Designing a minibinder against a Rad52/22 family protein

The starting design was a helical minibinder of 84 residues, modelled against a Rad52/22 family double-strand break repair protein from Chryseobacterium.

Target sequence: MGVERNQLYRLKEPFKLKWRVKSLLPDNVNPTHMVIVGYIDARQVYERLDQVVRPENWQEDYFECKGKQFCKIGIKIGDEWIWKGDSGTETFADPSKGETSDSVKRAAVHWGINKEAYELGEITIKCKMDNGYPAPCDEAGNILKGDQILAECKRIASSKSELIFDKNVLPRTIYNATVKPEEKKQRRKKSEPKIIMP

Starting design: MTKEELIERLKDVLFGEPDTDDLIDAMDDAEEYFEDNGIEDIKEYSELMDEFEESDDDDILVQLKFIASLVRILQKLDKILEEQ

Computed backbone of the complex, before any changes:
């Protein structure tokens, strides 16, 4: 007998997320906000499955369809295997590495694993300079650590706040003040070291 | 590497979505340039590497400290250009 259906809700239990900074806004010198994304790795998916449904009651299968790698995750519920899957070739907000790792994490979302964090996506959160370095903070300026970061990201997502910034910008004073931007150099010249002309 | 080539390198890294390895590589390039040209060492490099080795890759504050250090290096390089 596989797992009882009433145990599946435990797949949705929160994870301790890893965080990655995608950009500082409006610039890297005097940022007021940062774009961050919370993520887990595939090992955390496997550990959750092992803990909730036991190793003998789940399996994964990878396959290729139309040039994309897919993963499906099967869970044995009662006497029946139920399969849910997804691809790993299209993501702009997923910080995962490698197509295989991405597909298993996406498939896991269909089972509720890390679904809440995955659906948050990229969050633009306030930051302030602390001892010369930017640090994520709440609206009152309290620096956030650990689980506080996720809690603030959820608050922001619920509030539907919209801030419009240019992405991945350096400070206007640094970028625009350089005497001669590289763009005035010959384009594509670096692709022509002598050795590439056999 | 010329000063202009280093500036372009650092801008490319900071404009992209660098992971920690990208940031470390950029710091290494800057450290080598400063050493080769007799410019004072990047004081925080050793400290940042120590913090990185003691932390997981998921320590967002370590990542932010590397980004801030690269920004300061760009500011220093830009100031040198203005003085010439």
């Amino acid at each position: 007998m596989g797992v009882e259906r009433n145990q599946l809700y435990r797949l949705k239990e929160p994870f301790k997320l890893k965080w990655r900074v995608k950009s500082l806004l409006p610039d890297n010198v005097n940022p007021t906000h940062m774009v961050i994304v919370g993520y887990i790795d595939a090992r955390q998916v496997y550990e959750r499955l092992d803990q909730v449904v036991r190793p003998e009651n789940w399996q994964e299968d990878y396959f290729e369809c139309k040039g994309k790698q897919f993963c499906k995750i099967g869970i044995k519920i009662g006497d029946e295997w139920i399969w849910k899957g997804d691809s790993g070739t299209e993501t702009f907000a997923d910080p995962s590495k490698g197509e295989t790792s991405d597909s298993v994490k996406r498939a896991a979302v269909h089972w509720g694993i890390n679904k809440e964090a995955y659906e948050l996506g990229e969050i633009t959160i306030k930051c302030k300079m602390d001892n010369g370095y930017p640090a994520p903070c709440d609206e009152a300026g309290n620096i956030l650590k650990g689980d506080q970061i996720l809690a603030e990201c959820k608050r922001i997502a619920s509030s539907k706040s919209e801030l419009i910034f240019d992405k991945n910008v350096l400070p206007r004073t640094i970028y625009n003040a350089t005497v001669k931007p590289e763009e005035k150099k010959q384009r594509r010249k670096k692709s022509e070291p002598k050795i590439i002309m056999p | 590497m010329t000063k202009e080539e280093l500036i372009e390198r650092l801008k490319d890294v900071l404009f992209g979505e660098p992971d920690t390895d990208d940031l470390i590589d950029a710091m290494d390039d800057a450290e080598e340039y400063f050493e080769d040209n007799g410019i004072e060492d990047i004081k925080e490099y050793s400290e940042l590497m120590d913090e990185f080795e003691e932390s997981d890759d998921d320590d967002i504050l370590v990542q932010l400290k590397f980004i801030a250090s690269l920004v300061r290096i760009l500011q220093k390089l830009d100031k040198i250009l203005e003085e010439q």

All structures here were computed, and each substitution's effect was inferred from a model's assessment of the interface rather than measured.

The binder laid its fourth helix across a largely hydrophobic patch of the target's strands. Binder Ile60 rested on target Trp19, Val21 and Ile36, Leu64 on Val21, Met34 and Pro134, and Ile67 on Val21. Binder Gln63 also touched Val21 and hydrogen-bonded to its backbone. Along the same helix, Leu61 met target Ala135, Lys65 and Ala68 met Tyr133, and Val71 reached Asn28. Outside that helix, binder Glu17 formed a salt bridge with target Lys22, and binder Phe15 lay against target Tyr175. This design served as the first running best.

1. Together, E17N and I60N were predicted to weaken binding greatly. The binder could no longer be placed reliably. Asparagine lacks the charge that paired the binder's loop residue Glu17 with target Lys22, and it is a polar replacement for Ile60 among the target's hydrophobic side chains. Either loss could have been responsible.

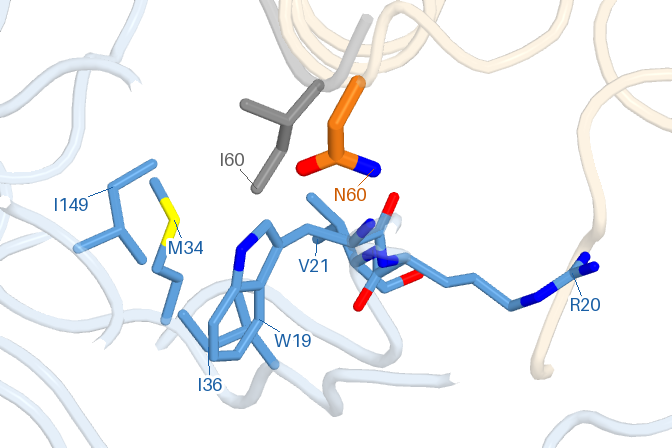
I60N laid onto the earlier pose, with the old side chain in gray, the new one in orange, and target residues including Trp19, Val21 and Ile36 in blue. Each close-up shows one of several predicted models, with close polar atoms joined by dashes; the discussion ignores those that don't recur across predictions.

2. The design with F15R and Q63M was expected to be a far weaker binder, and its position was uncertain. Arginine put a charge where the Phe15 ring in helix 1 had met target Tyr175. Methionine, though similar in size to glutamine, lacks the amide suited to bonding with the backbone of target Val21.

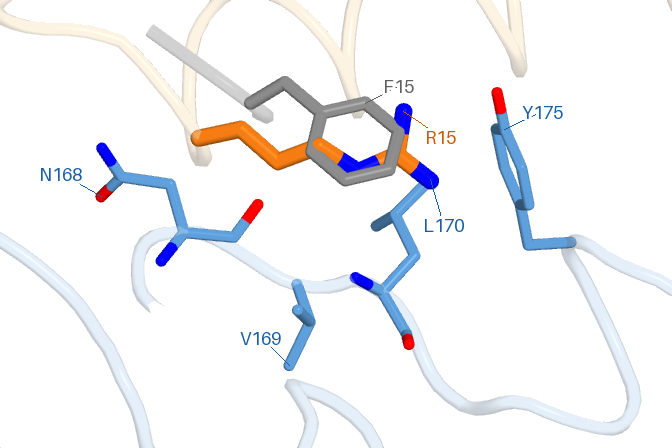
F15R laid onto the earlier pose, near target Asn168, Val169, Leu170 and Tyr175.

3. With F15Y and L81Q, predicted binding was much weaker, and no dependable arrangement emerged. Tyrosine added only a hydroxyl to the ring that had touched target Tyr175, while binder Leu81, late in helix 4, had made no lasting contact. The contacts did not explain so large a loss.

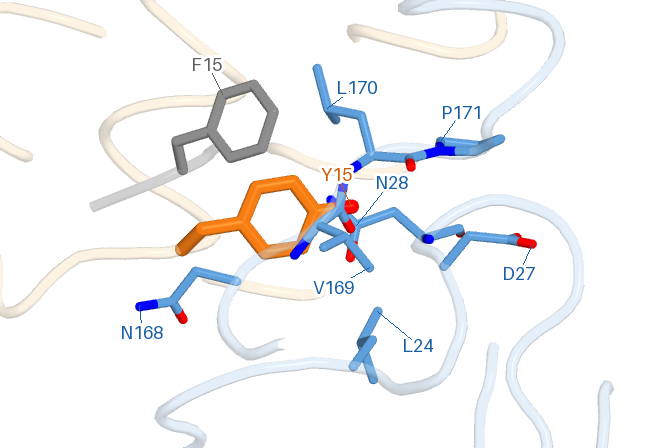
F15Y laid onto the earlier pose, with target residues including Leu24, Asn28 and Leu170.

4. E8Q with L64A was predicted to be very harmful, leaving the binder's placement in doubt. Neutralizing Glu8 in helix 1 should, if anything, have eased repulsion from target Glu182. The likelier cause was shortening binder Leu64, since alanine could not fill the same space against target Val21, Met34 and Pro134, though neither substitution was tested alone.

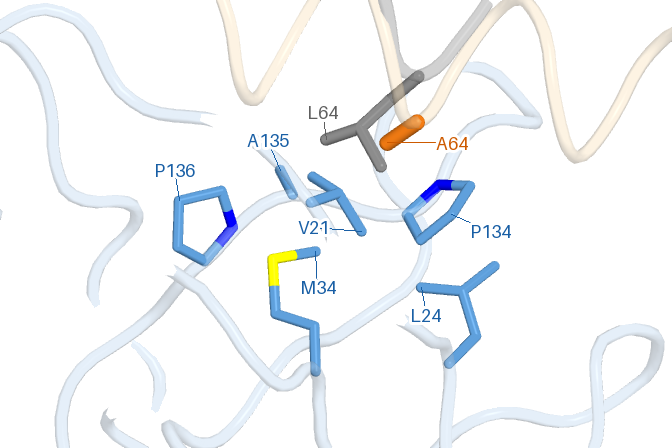
L64A among target residues including Val21, Met34 and Pro134.

5. F15Y paired with V71G left predicted binding about the same. In a different pose, binder Tyr15 lay against target Leu170 and hydrogen-bonded to Arg172, replacing the Tyr175 contact, while Gly71 lost the valine's contact with target Asn28. Tyrosine could thus be tolerated at position 15, but the starting design remained the running best.

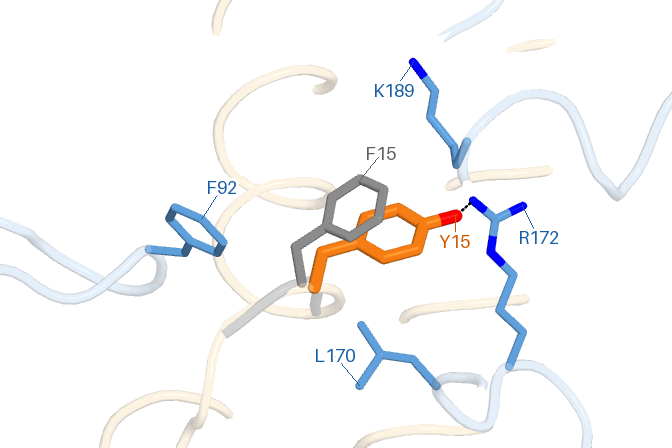
F15Y with the old binder laid onto the new pose, near target Phe92, Leu170, Arg172 and Lys189.

6. D21E and D22E were predicted to strengthen binding, and this design became the running best. Both substitutions lengthened an acidic side chain in helix 2 without altering its charge. The pose shifted, but neither position made steady contact with the target before or after. Glutamate favors helices more than aspartate does, so an indirect effect through the binder's own structure was one possibility.

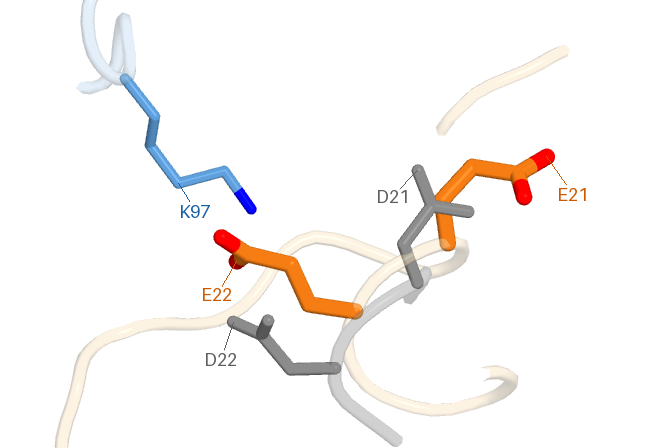
D21E and D22E, shown with target Lys97.

7. A68H with L81E was predicted to be harmless but no improvement, and neither was kept. Binder Ala68 had touched only target Tyr133, whereas histidine also reached Val29, Met129 and Pro134 and hydrogen-bonded to the Asn28 backbone. Binder Gln63 gained a hydrogen bond to the target's Trp19 backbone, and binder Arg72 one to Tyr133. Position 81 lost a faint contact with target Arg172. Additional contacts did not guarantee a better prediction.

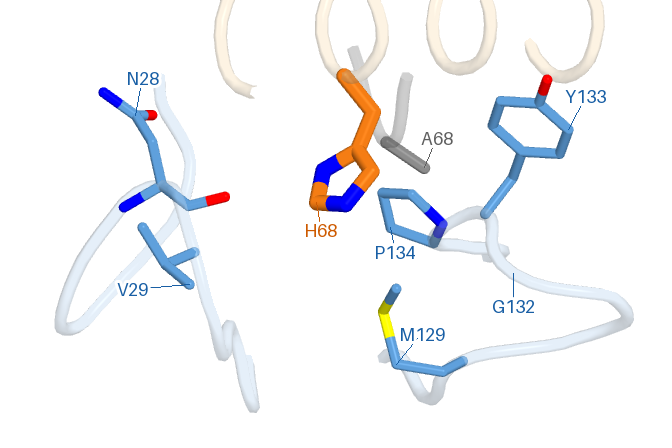
A68H with target residues including Asn28, Val29, Met129 and Tyr133.

8. L14Q and Q63A were predicted to impair binding severely, and no trustworthy pose remained. Alanine removed the side chain with which binder Gln63 had engaged target Val21 and its backbone. Leu14 in helix 1 had only grazed target Asn28 and Ala177, but making it polar might also have disturbed the binder's fold.

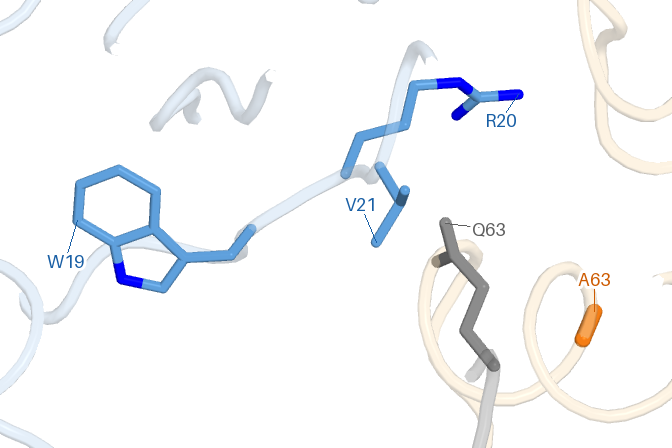
Q63A laid onto the earlier pose, beside target Trp19, Arg20 and Val21.

9. Predicted binding was far weaker with L23R and D28E. The binder adopted a different pose, although neither of these helix 2 positions held a steady target contact in either design. The contacts offered no explanation, but exchanging leucine for a charged residue may have upset the binder's internal packing.

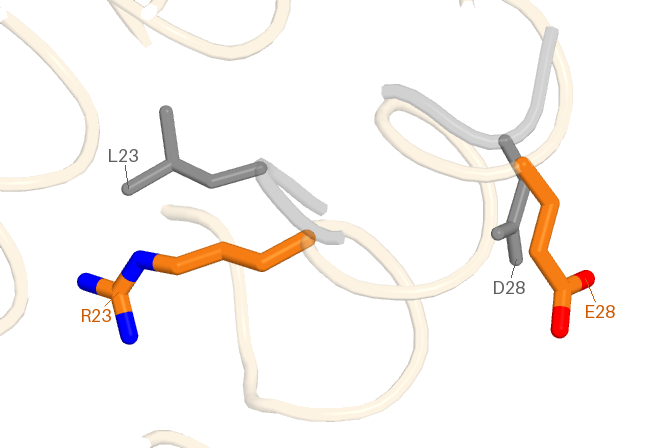
L23R and D28E with the old binder laid onto the new pose, and no target residue close enough to draw.

10. The design carrying K65M and V71W was expected to be a much weaker binder. Binder Met65 kept the contact with target Tyr133 and added Ala135. Binder Val71 had rested on target Asn28 and Val29, but in a changed pose tryptophan hydrogen-bonded to the Val21 backbone instead. Its large ring may not have fitted beside the target loop.

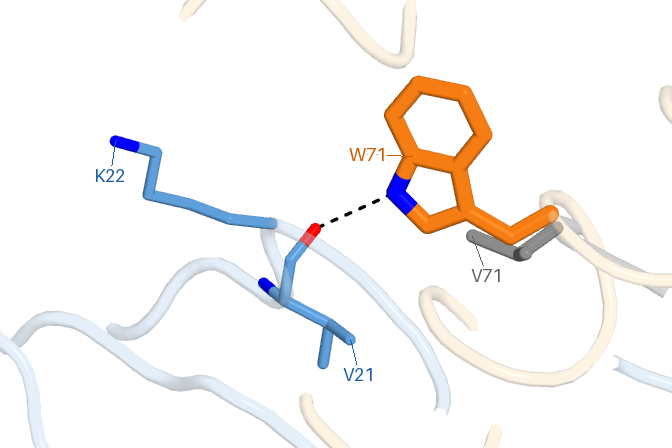
V71W with the old binder laid onto the new pose, near target Val21 and Lys22.

11. Combining A68H and V71G was predicted to improve binding, and both were carried into the new running best. Binder His68 again extended beyond target Tyr133 to Val29, Met129, Pro134 and the Asn28 backbone, while Gly71 only brushed Asn28 and Val29. As the pose shifted, binder Gln63 gained a hydrogen bond to the target's Trp19 backbone and binder Ile67 reached target Leu24. Against this, binder Arg72 and Gln75 lost contact with target Gly132 and Ile174, respectively, and binder Glu17 approached the like-charged target Glu122. Neither substitution had brought a gain in its earlier pairing, so glycine may have made room for the histidine, one turn away, to settle.

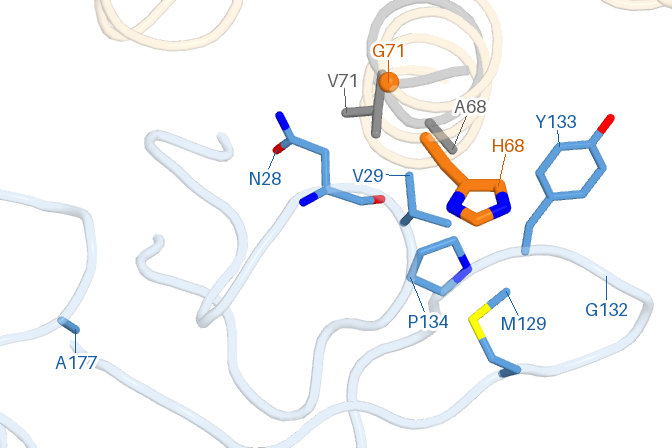
A68H and V71G with target residues including Asn28, Val29, Met129, Tyr133 and Pro134.

12. P18T with H68A was predicted to weaken binding sharply, and the binder had no well-defined placement. Returning to alanine removed the histidine's ring and its hydrogen bond to target Asn28, now without binder Val71 to cover that loop. Binder Pro18 had only skimmed target Arg20 and Val21, but losing its rigidity could also have contributed.

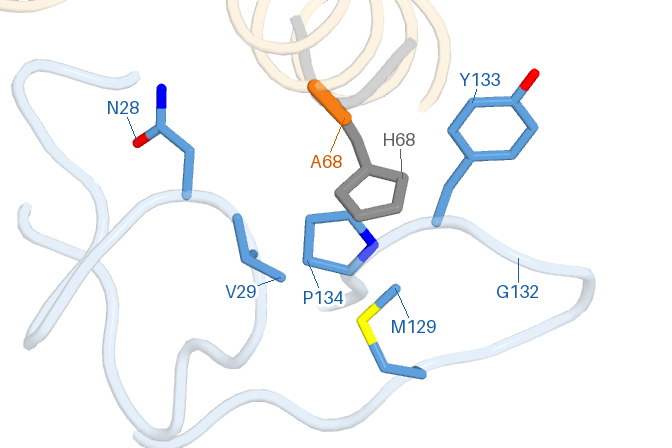
H68A with target residues including Asn28, Val29, Met129 and Tyr133.

13. E44N and E83A made little difference to predicted binding and were not kept. In helix 3, Asn44 hydrogen-bonded to target Tyr133, which the glutamate had scarcely reached. Binder position 83 had no steady contact with either side chain. The added bond may have been worth little because such polar groups can also bond to water.

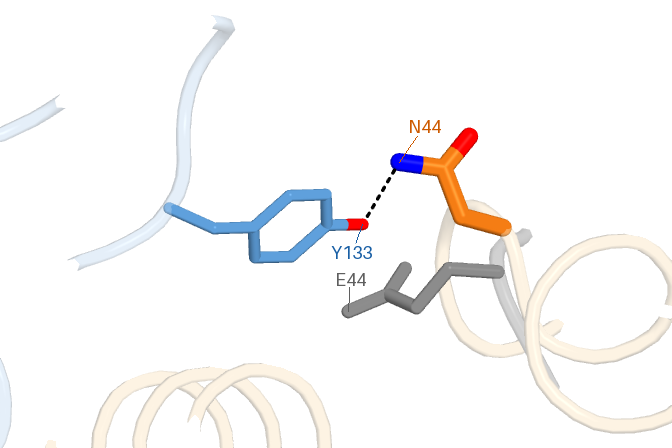
E44N beside target Tyr133.

14. E17L and Q63N were predicted to be strongly harmful, with no reliable pose. Leucine could not preserve the salt bridge to target Lys22, although it removed the like charge near target Glu122. Asparagine kept the amide of binder Gln63 but was one carbon shorter, perhaps too short to reach the backbone of target Trp19 and Val21.

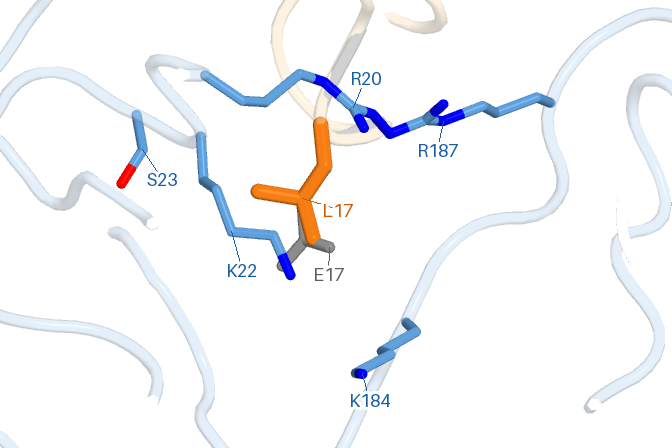
E17L laid onto the earlier pose, with target residues including Arg20, Lys22 and Ser23.

15. With R9I and D58I, predicted binding was essentially unchanged, and the running best stood. Position 9 in helix 1 had no steady contact before or after, and loop position 58 gave up light contacts with target Lys18 and Trp19. In the shifted pose, binder Asp57 formed a salt bridge with Lys18, which may have compensated.

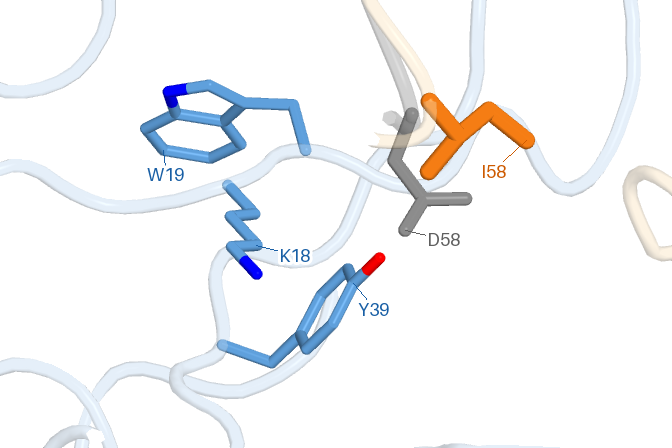
D58I with target Lys18, Trp19 and Tyr39.

16. P18Q and D19E were predicted to impair binding greatly. The pose shifted, and binder Gln18 made a backbone hydrogen bond to target Arg20, which proline had only grazed. Binder position 19 stayed in marginal contact with Arg20. These contacts did not account for the loss, though proline may have helped shape the loop carrying binder Glu17.

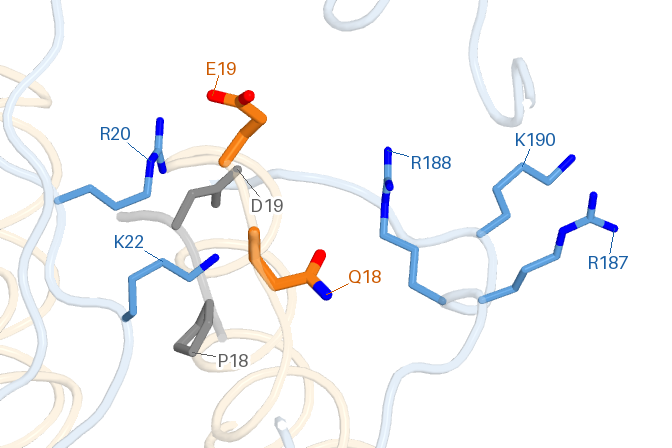
P18Q and D19E with target residues including Arg20, Lys22 and Arg188.

The best design overall was design 11, carrying D21E, D22E, A68H and V71G. It was expected to be a far stronger binder than the starting design, and its interface was modelled with confidence.

Final design: MTKEELIERLKDVLFGEPDTEELIDAMDDAEEYFEDNGIEDIKEYSELMDEFEESDDDDILVQLKFIHSLGRILQKLDKILEEQ

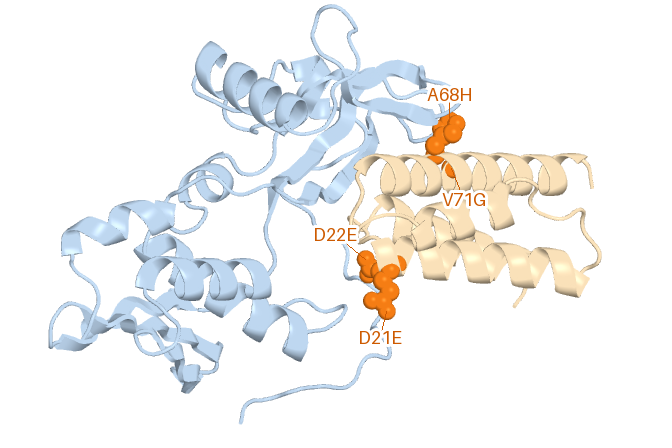
The whole final complex, with the target in pale blue, the binder in pale orange, and the side chains that differ from the start as orange spheres.

The predictions favored a binder whose fourth helix covered the target's hydrophobic strands with substantial aliphatic side chains: Ile60 against target Trp19, Val21, Ile36 and Ile149, Leu64 against Val21, Met34 and Pro134, and Ile67 against Val21 and Leu24. They also favored polar side chains able to reach the target's backbone, with glutamine at binder position 63 bonding to Trp19 and Val21, and histidine at 68 bonding to Asn28 while lying against Val29, Met129, Tyr133 and Pro134. That histidine did best alongside glycine at 71. Outside this helix, the favored binder kept an acidic residue at 17 facing target Lys22, proline at 18, and glutamates at 21 and 22.

The predictions disfavored designs that made binder position 60 polar, shortened 64, replaced Gln63 or Pro18, removed the charge at 17, or put tryptophan at 71. Designs replacing the binder's Leu14 or Leu23 with polar or charged residues also fared poorly, despite those leucines making little or no target contact. Because every substitution came with a partner, these preferences were inferences, best supported at position 63, where each replacement tried accompanied a large loss of predicted binding.